The target is the archaeal DNA-directed RNA polymerase subunit Rpo11: MPEMELRPISVTDNELEVEVIGENETILNPLKVRLLLDDDVELAEYIIEHPFLSNPKIFMRTRKGDATKALTRALKALQKEYKDFEKAFEDAVPTEQKE

The starting binder is a nanobody (VHH): QVQLVESGGGLVQAGGSLRLSCAASGNISSFKIMGWYRQTPGSQRELVATIVMAAGIGAGNTNYVDSVKGRFTISGDNAKNTVYLQMSSLKPEDTAVYYCNLDNLGISIGEIEEYWGQGTQVTVSS

Structure prediction before any mutation:
Amino acid sequence: MPEMELRPISVTDNELEVEVIGENETILNPLKVRLLLDDDVELAEYIIEHPFLSNPKIFMRTRKGDATKALTRALKALQKEYKDFEKAFEDAVPTEQKE
Amino acid sequence: QVQLVESGGGLVQAGGSLRLSCAASGNISSFKIMGWYRQTPGSQRELVATIVMAAGIGAGNTNYVDSVKGRFTISGDNAKNTVYLQMSSLKPEDTAVYYCNLDNLGISIGEIEEYWGQGTQVTVSS
């Protein structure tokens, strides 16, 4: 998995804003897509206010259920996608044996 | 590595009360979700209650399964990485093994891990 950390800015029952530390946009859009696939998620977006001076932020809102749990589910799904991609890449690499 | 130690289970009469505690030790971030799940033989673990624990954020956000609302209260001490479940008005259907759970969120995404305790038995007799 790419190396990045999440630092909470604001946490309520159904809204969550987190700062993303140590990452570029490679992970942000896939995470947003995963969040929006969750039926409980009403809104998910990321913002890069100052690309050179600030870290990206993710904002999300759930229509029901805990926003932080919804984020956790999306993160675990993303980890699985990364692992599945890694496995598919390994399976596509030819064996070393020449025969 | 994270270890979770539950305590406070036992045998109680219907209508009684118990307080469960779970202390987490190891590499634990200041942004985490702790909670309690329960399981009866032959069933999947059921969420009971969770609390979001984040340094610098106000009162923790809690979530409960409908069947325990008004009877169970989850609370936490973020500085001690400890979560509590106050169980009141206990019913025989609350009988289960109760497991402490922790999701570490303030660490690298590639290292997001879910941790479970060994469980503590709660038995409510009629």

The site spans the target's N-terminal tail and strand (M1 to V11), nearby strand and loop residues including D13, L16, I21 and D66, and a helical face from T68 to Y82. Numbering is sequential along each chain, with no antibody scheme, and all substitutions are in the binder. Every structure and binding outcome here is computed, not measured.

## Trial 1: F31L+L105F+S108A

Q: The starting design has no reliable pose, so its contacts are unknown. Is there any binding penalty from F31L in CDR1 together with L105F+S108A in CDR3?

A: Yes, a penalty is predicted. The variant cannot be placed reliably either, so contacts offer no explanation. The starting design remains the current lead.

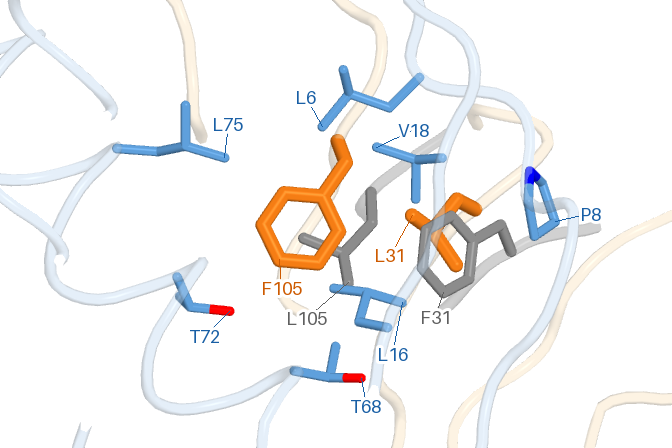
F31L+L105F near target L6, P8, L16 and T72, with old side chains gray, new ones orange and target residues blue. In every panel, a dashed line is a polar contact in that particular model; the text counts only contacts that most of the models share.

## Trial 2: K32G+D103V

Q: K32G+D103V removes charges from CDR1 and CDR3, at positions with no known contacts. Can this variant out-bind the current lead?

A: Yes, by a wide predicted margin, and it becomes the current lead. A pose emerges in which binder G32 grazes target P8, and binder V103 brushes target T68, K69 and T72. With contacts so light, the gain may come from shedding obstructive bulk or charge, though neither substitution is tested alone.

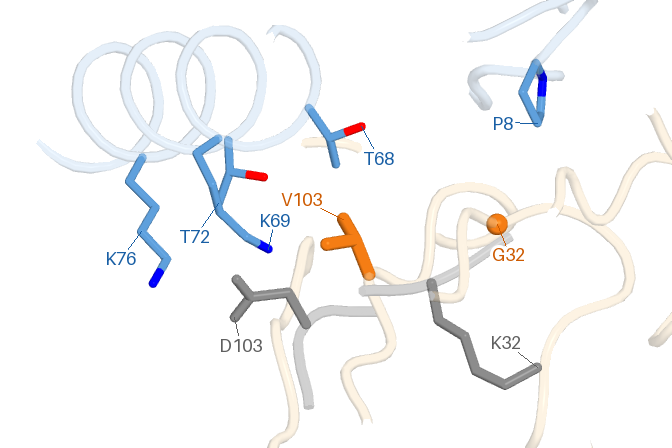
K32G+D103V beside target P8, T68, K69, T72 and K76.

## Trial 3: F31Y+G32R

Q: In CDR1, F31 rests against target E5, L6, R7 and I21, while G32 grazes target P8. May I ask whether F31Y+G32R is bad news for binding?

A: Yes, the prediction is very bad news, and the pair is dropped. The binder loses its defined pose. A long, charged arginine may not fit where glycine approaches the target strand.

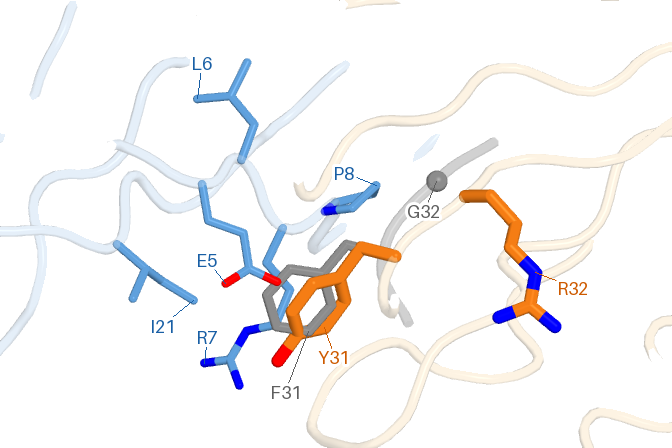
F31Y+G32R beside target E5, L6, R7, P8 and I21.

## Trial 4: T50L+E111R

Q: T50 in CDR2 just reaches target V11, and E111 in CDR3 skims target Q79. Should the T50L+E111R variant bind worse than the current lead?

A: Yes, it is expected to bind far worse and is not kept. No dependable pose remains. Leucine might crowd target V11, or arginine might be repelled by target K76 on the nearby helix.

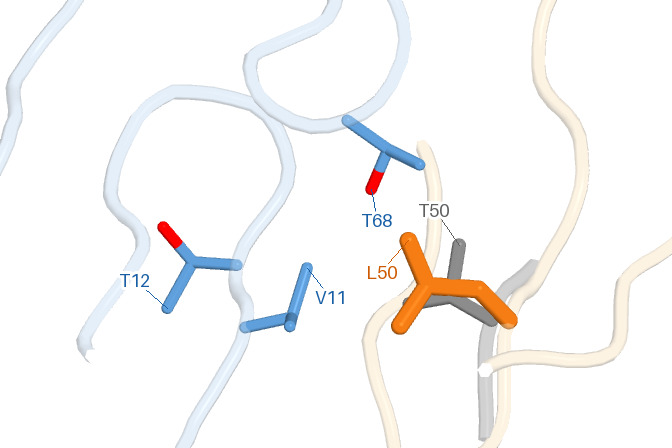
T50L laid onto the earlier design's pose, with target V11, T12 and T68.

## Trial 5: F31Y+I107P

Q: Binder F31 lies against target E5, L6, R7 and I21, and I107 in CDR3 only brushes target M4 and E5. Is F31Y+I107P expected to improve, impair or maintain binding?

A: It is predicted to improve binding, and the variant becomes the current lead. Binder Y31 keeps the ring's contacts and adds target P8. Binder P107 rests on target E5 and forms a backbone hydrogen bond with target M4. Binder I109 gains a backbone bond to target P2 and packing against target Q79, while contact with target S10 passes from binder V52 to N61. Proline may stiffen CDR3 in a shape suited to the strand, though tyrosine could share the credit.

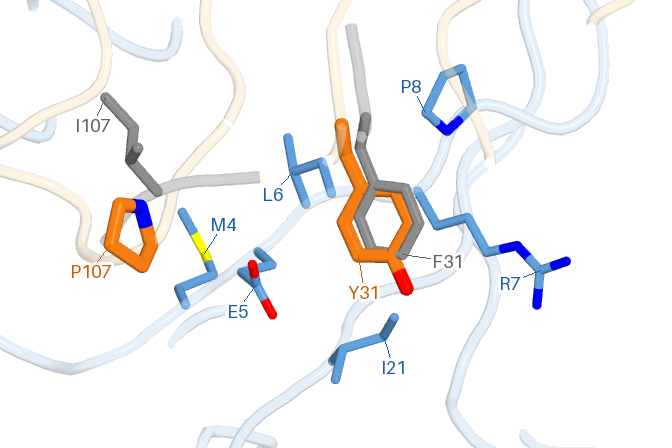
F31Y+I107P beside target M4 to P8 and I21.

## Trial 6: G58Y+E111F

Q: G58 in CDR2 has no lasting target contact, and binder E111 skims target Q79. Any binding penalty from G58Y+E111F?

A: Yes, a large predicted penalty, so the current lead stands. Binder Y58 finds no partner, F111 still only skims target Q79, and binder N61 leaves target S10. These small changes do not explain so large a loss.

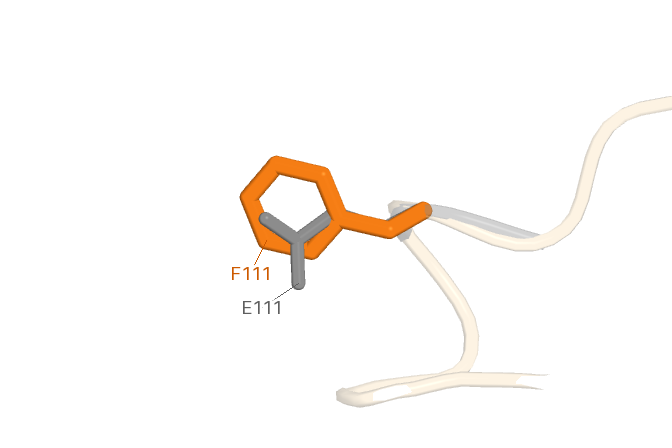
E111F, with no target residue close enough to be drawn.

## Trial 7: N104D+E111F

Q: In CDR3, N104 makes no steady contact and E111 lightly meets target Q79. Can the N104D+E111F variant out-bind the current lead?

A: No, it ties in the prediction and is not adopted. Neither new side chain adds a contact. Binder V52, N61 and S108 gain contacts with target S10, I9 and E3 respectively, while binder N61 leaves target S10 and binder L105 and P107 lose their backbone bonds to the strand. Since F111 is tolerated here, G58Y is the likelier cause of the previous loss.

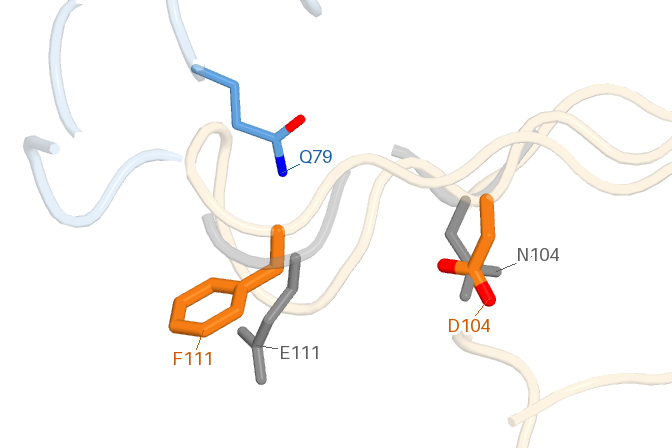
N104D+E111F with target Q79.

## Trial 8: G58S+I109L

Q: Binder G58 has no steady partner. I109 in CDR3 nestles among target M1, P2, M4, L78, Q79 and Y82, its backbone bonding to P2 and Q79. Is G58S+I109L bad news for binding?

A: No, it is predicted to be neither good nor bad, and the current lead stays. Binder L109 keeps all those contacts, S58 makes none, and N61 leaves target S10. This largely hydrophobic pocket seems to accept either of these similarly sized aliphatic residues.

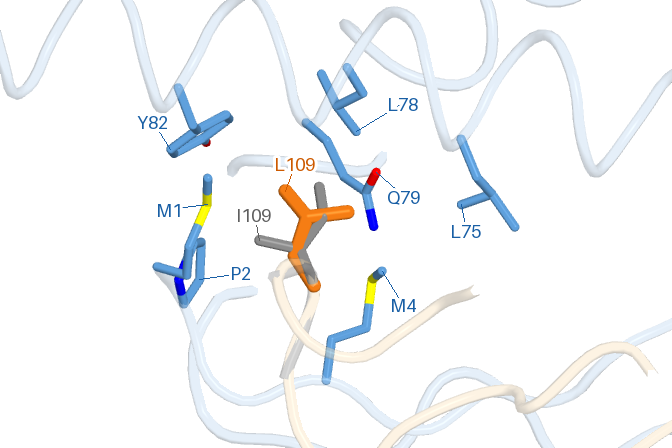
I109L among target M1, P2, M4, L78, Q79 and Y82.

## Trial 9: Y31G+E113Y

Q: Binder Y31 covers target E5 to P8 and I21, and E113 in CDR3 forms a salt bridge with target K76. Should the Y31G+E113Y variant bind worse than the current lead?

A: Yes, far worse by prediction, and it is discarded. It cannot be placed with confidence. Glycine removes the ring and tyrosine removes the charge that pairs with lysine, so either could be responsible.

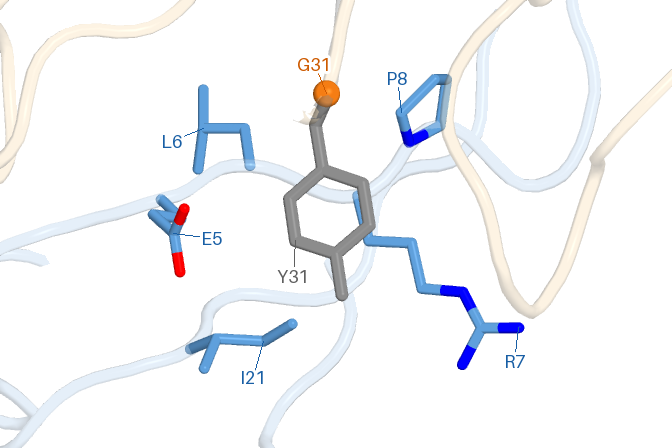
Y31G laid onto the earlier design's pose, with target E5 to P8 and I21.

## Trial 10: Y31F+I109Y

Q: Binder Y31 lies across the target strand, and binder I109 fills the pocket between the target's tail and helix. Is Y31F+I109Y predicted to improve, impair or maintain binding?

A: It is expected to impair binding severely and is not kept. The pose changes, leaving binder F31 faintly touching target I47 and binder Y109 without a steady partner. An earlier lead carries F31, so the likelier problem is a tyrosine too bulky for the pocket.

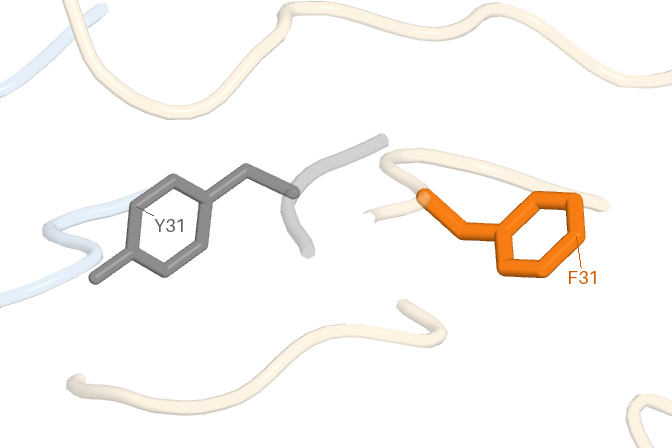
Y31F with the old binder laid onto the new pose and no target residue close enough to be drawn.

## Trial 11: I109L+E111T+E113D

Q: In CDR3, I109 occupies the pocket, E111 skims target Q79 and E113 pairs with target K76. Any binding penalty from I109L+E111T+E113D?

A: None; a bonus is predicted, and this variant becomes the current lead. All three positions keep their contacts. In the framework, binder N61 and N63 gain hydrogen bonds to the target's I9 backbone and D13 respectively, while binder L47 and N61 lose packing against target D13 and S10. The shorter aspartate may let the binder settle differently, but the contacts single out no cause.

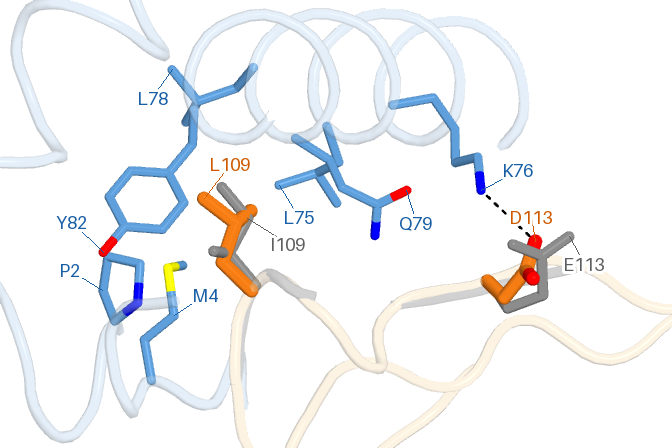
I109L+E113D beside target P2, M4, K76, L78, Q79 and Y82.

## Trial 12: G32S+I33F

Q: In CDR1, G32 grazes target P8, and I33 sits against target P8, V11 and T68. Can the G32S+I33F variant out-bind the current lead?

A: No, a tie is predicted, and the pair is not carried forward. Binder S32 has no steady contact, and F33 trades target V11 for L16 and L71. Binder Y31 loses target L6 and I21, while framework contacts rearrange around target D13 and D66. The larger ring's gains may offset these losses.

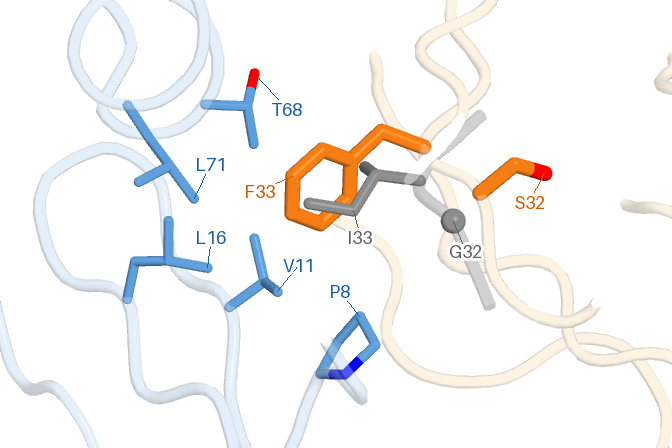
G32S+I33F beside target P8, V11, L16, T68 and L71.

## Trial 13: G32L+L109F+E114M

Q: Binder G32 grazes target P8, and binder L109 fills the pocket. E114 in CDR3 touches target T72 and forms a salt bridge with target K69. May I ask whether G32L+L109F+E114M is bad news for binding?

A: Yes, very bad news in the model, so the current lead stands. No trustworthy pose is found. Added bulk at binder positions 32 and 109 and the missing charge at 114 are all plausible causes.

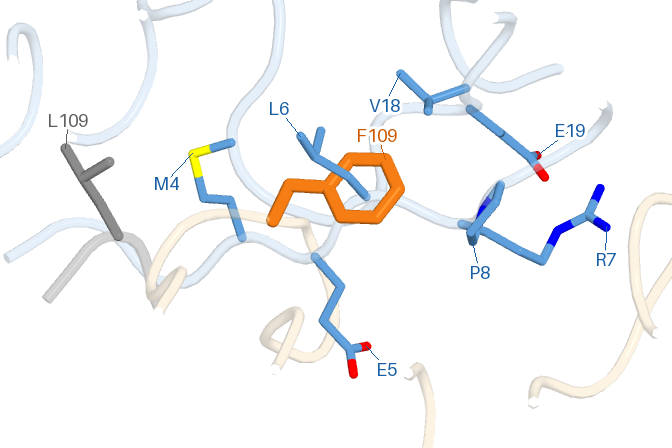
L109F laid onto the earlier design's pose, with target M4 to P8, V18 and E19.

## Trial 14: V103N+L105T

Q: In CDR3, V103 brushes target T68, K69 and T72, while L105 leans on target L6 and bonds to its backbone. Should the V103N+L105T variant bind worse than the current lead?

A: Yes, it is expected to bind far worse and is dropped. Its pose is unresolved. Both substitutions replace hydrophobic side chains with polar ones, which may be costly to bury between the target's strand and helix.

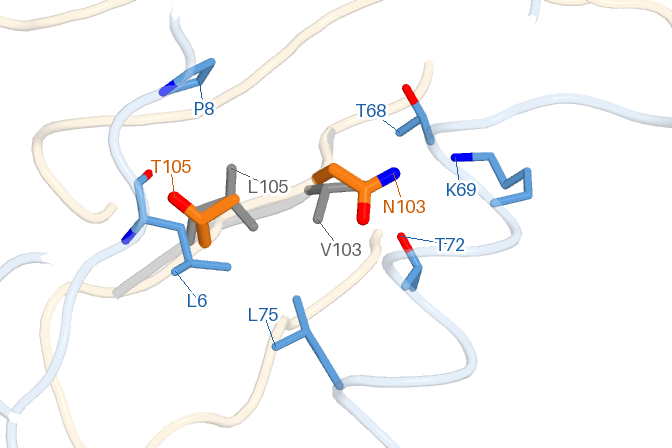
V103N+L105T laid onto the earlier design's pose, with target L6, P8, T68, K69 and T72.

## Trial 15: N101L+E114V

Q: In CDR3, N101 hydrogen-bonds to target K69, and E114 pairs with that lysine and touches target T72. Is N101L+E114V expected to improve, impair or maintain binding?

A: It is predicted to impair binding greatly, and the current lead stays. The binder has no reliable placement. Neither leucine nor valine can accept a side-chain hydrogen bond, which probably leaves the lysine short of partners.

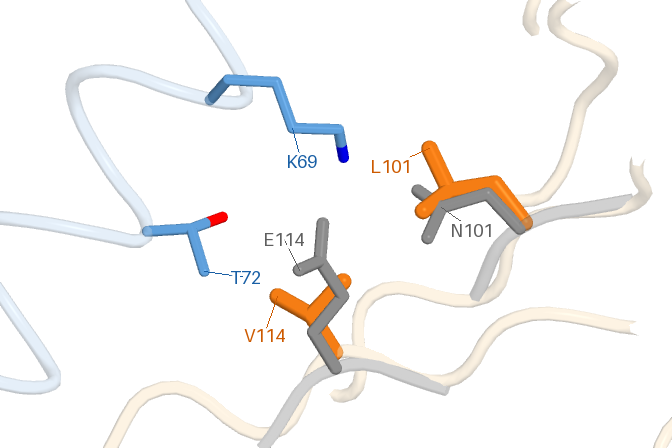
N101L+E114V laid onto the earlier design's pose, with target K69 and T72.

## Trial 16: S108I+L109S

Q: Binder S108 shares a backbone hydrogen bond with target M4, and binder L109 sits in the adjoining pocket. Any binding penalty from S108I+L109S?

A: Yes, a penalty is predicted, and the pair is not kept. Binder S109 leaves the pocket and hydrogen-bonds to target E3. Binder I108 keeps its bond, adds a backbone bond to target Q79 and presses against target M4 and L75. Contacts shift around target S10 to D13, and binder L105 and P107 lose their backbone bonds. Isoleucine seems to replace the lost leucine only in part.

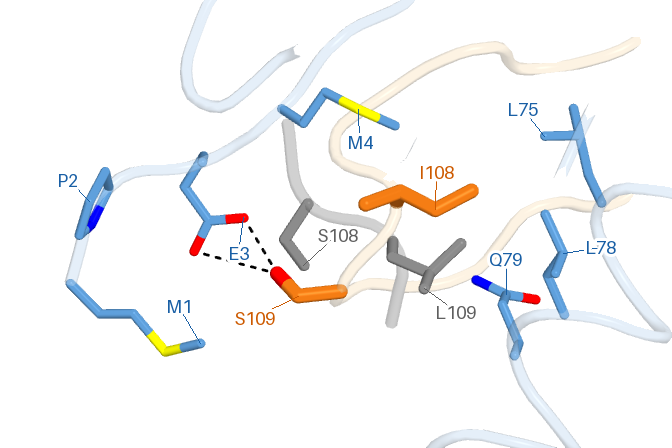
S108I+L109S beside target M1 to M4, L75, L78 and Q79.

## Trial 17: Y31V+I33V+V103M

Q: Binder Y31 covers target E5 to R7 and I21, binder I33 meets target P8, V11 and T68, and binder V103 brushes the helix. Can the Y31V+I33V+V103M variant out-bind the current lead?

A: No, it is predicted to fall far short and is discarded. No convincing pose survives. The smaller valines may leave gaps along the strand, while methionine may be too long beside the helix.

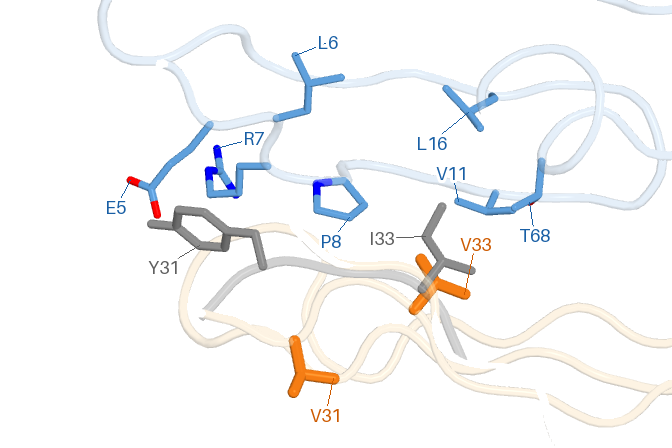
Y31V+I33V laid onto the earlier design's pose, with target E5 to P8, V11 and T68.

## Trial 18: Y31L+V103D+P107I

Q: Binder Y31 lies on the target strand and binder V103 beside the helix, while binder P107 contacts target M4 and E5. Is Y31L+V103D+P107I bad news for binding?

A: Yes, predicted binding is far worse, and the current lead stands. The pose shifts: binder L31 moves to target P8, L16 and T68, and binder D103 meets target T72 and forms a salt bridge with target K76. Binder I107 keeps only the bond to target M4. Despite new contacts from binder S30, I33 and V52, binder I33 loses target V11 and framework Y37 loses target D66. The new salt bridge apparently cannot make up for the disturbed fit.

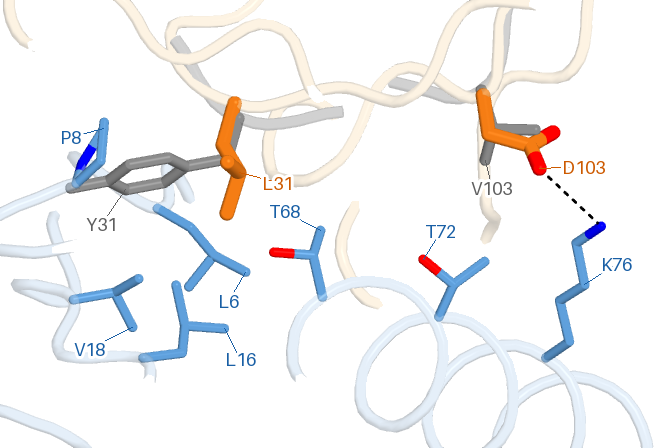
Y31L+V103D with the old binder laid onto the new pose, near target P8, L16, T68, T72 and K76.

## What this target wants

The best design overall carries F31Y+K32G+D103V+I107P+I109L+E111T+E113D. It has a confidently modelled interface and is predicted to bind far better than the start.

Its sequence is: QVQLVESGGGLVQAGGSLRLSCAASGNISSYGIMGWYRQTPGSQRELVATIVMAAGIGAGNTNYVDSVKGRFTISGDNAKNTVYLQMSSLKPEDTAVYYCNLVNLGPSLGTIDEYWGQGTQVTVSS

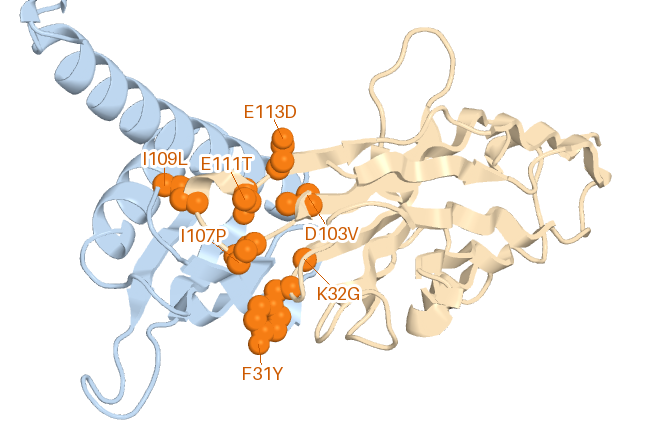
The whole final complex, with the target pale blue, the binder pale orange and side chains that differ from the start as orange spheres.

The predictions favor a CDR3 that bridges the target's N-terminal strand and its helix. Binder L105, P107, S108 and L109 make backbone bonds to target L6, M4 and P2, and leucine or isoleucine at binder position 109 fills the pocket by target L78 and Y82. Acidic residues at binder positions 113 and 114 pair with target K76 and K69, and binder N101 and Y37 also bond to the latter lysine. Elsewhere on the binder, the predictions favor an aromatic ring at 31, a small residue at 32, isoleucine or phenylalanine at 33, valine at 103 and leucine at 105.

Because the substitutions come in groups, individual preferences remain inferences. With that caution, the predictions favor avoiding large side chains at binder positions 32 and 58, polar ones at 103 and 105, an aromatic or serine at 109, and any change that strips the target's two lysines of their partners.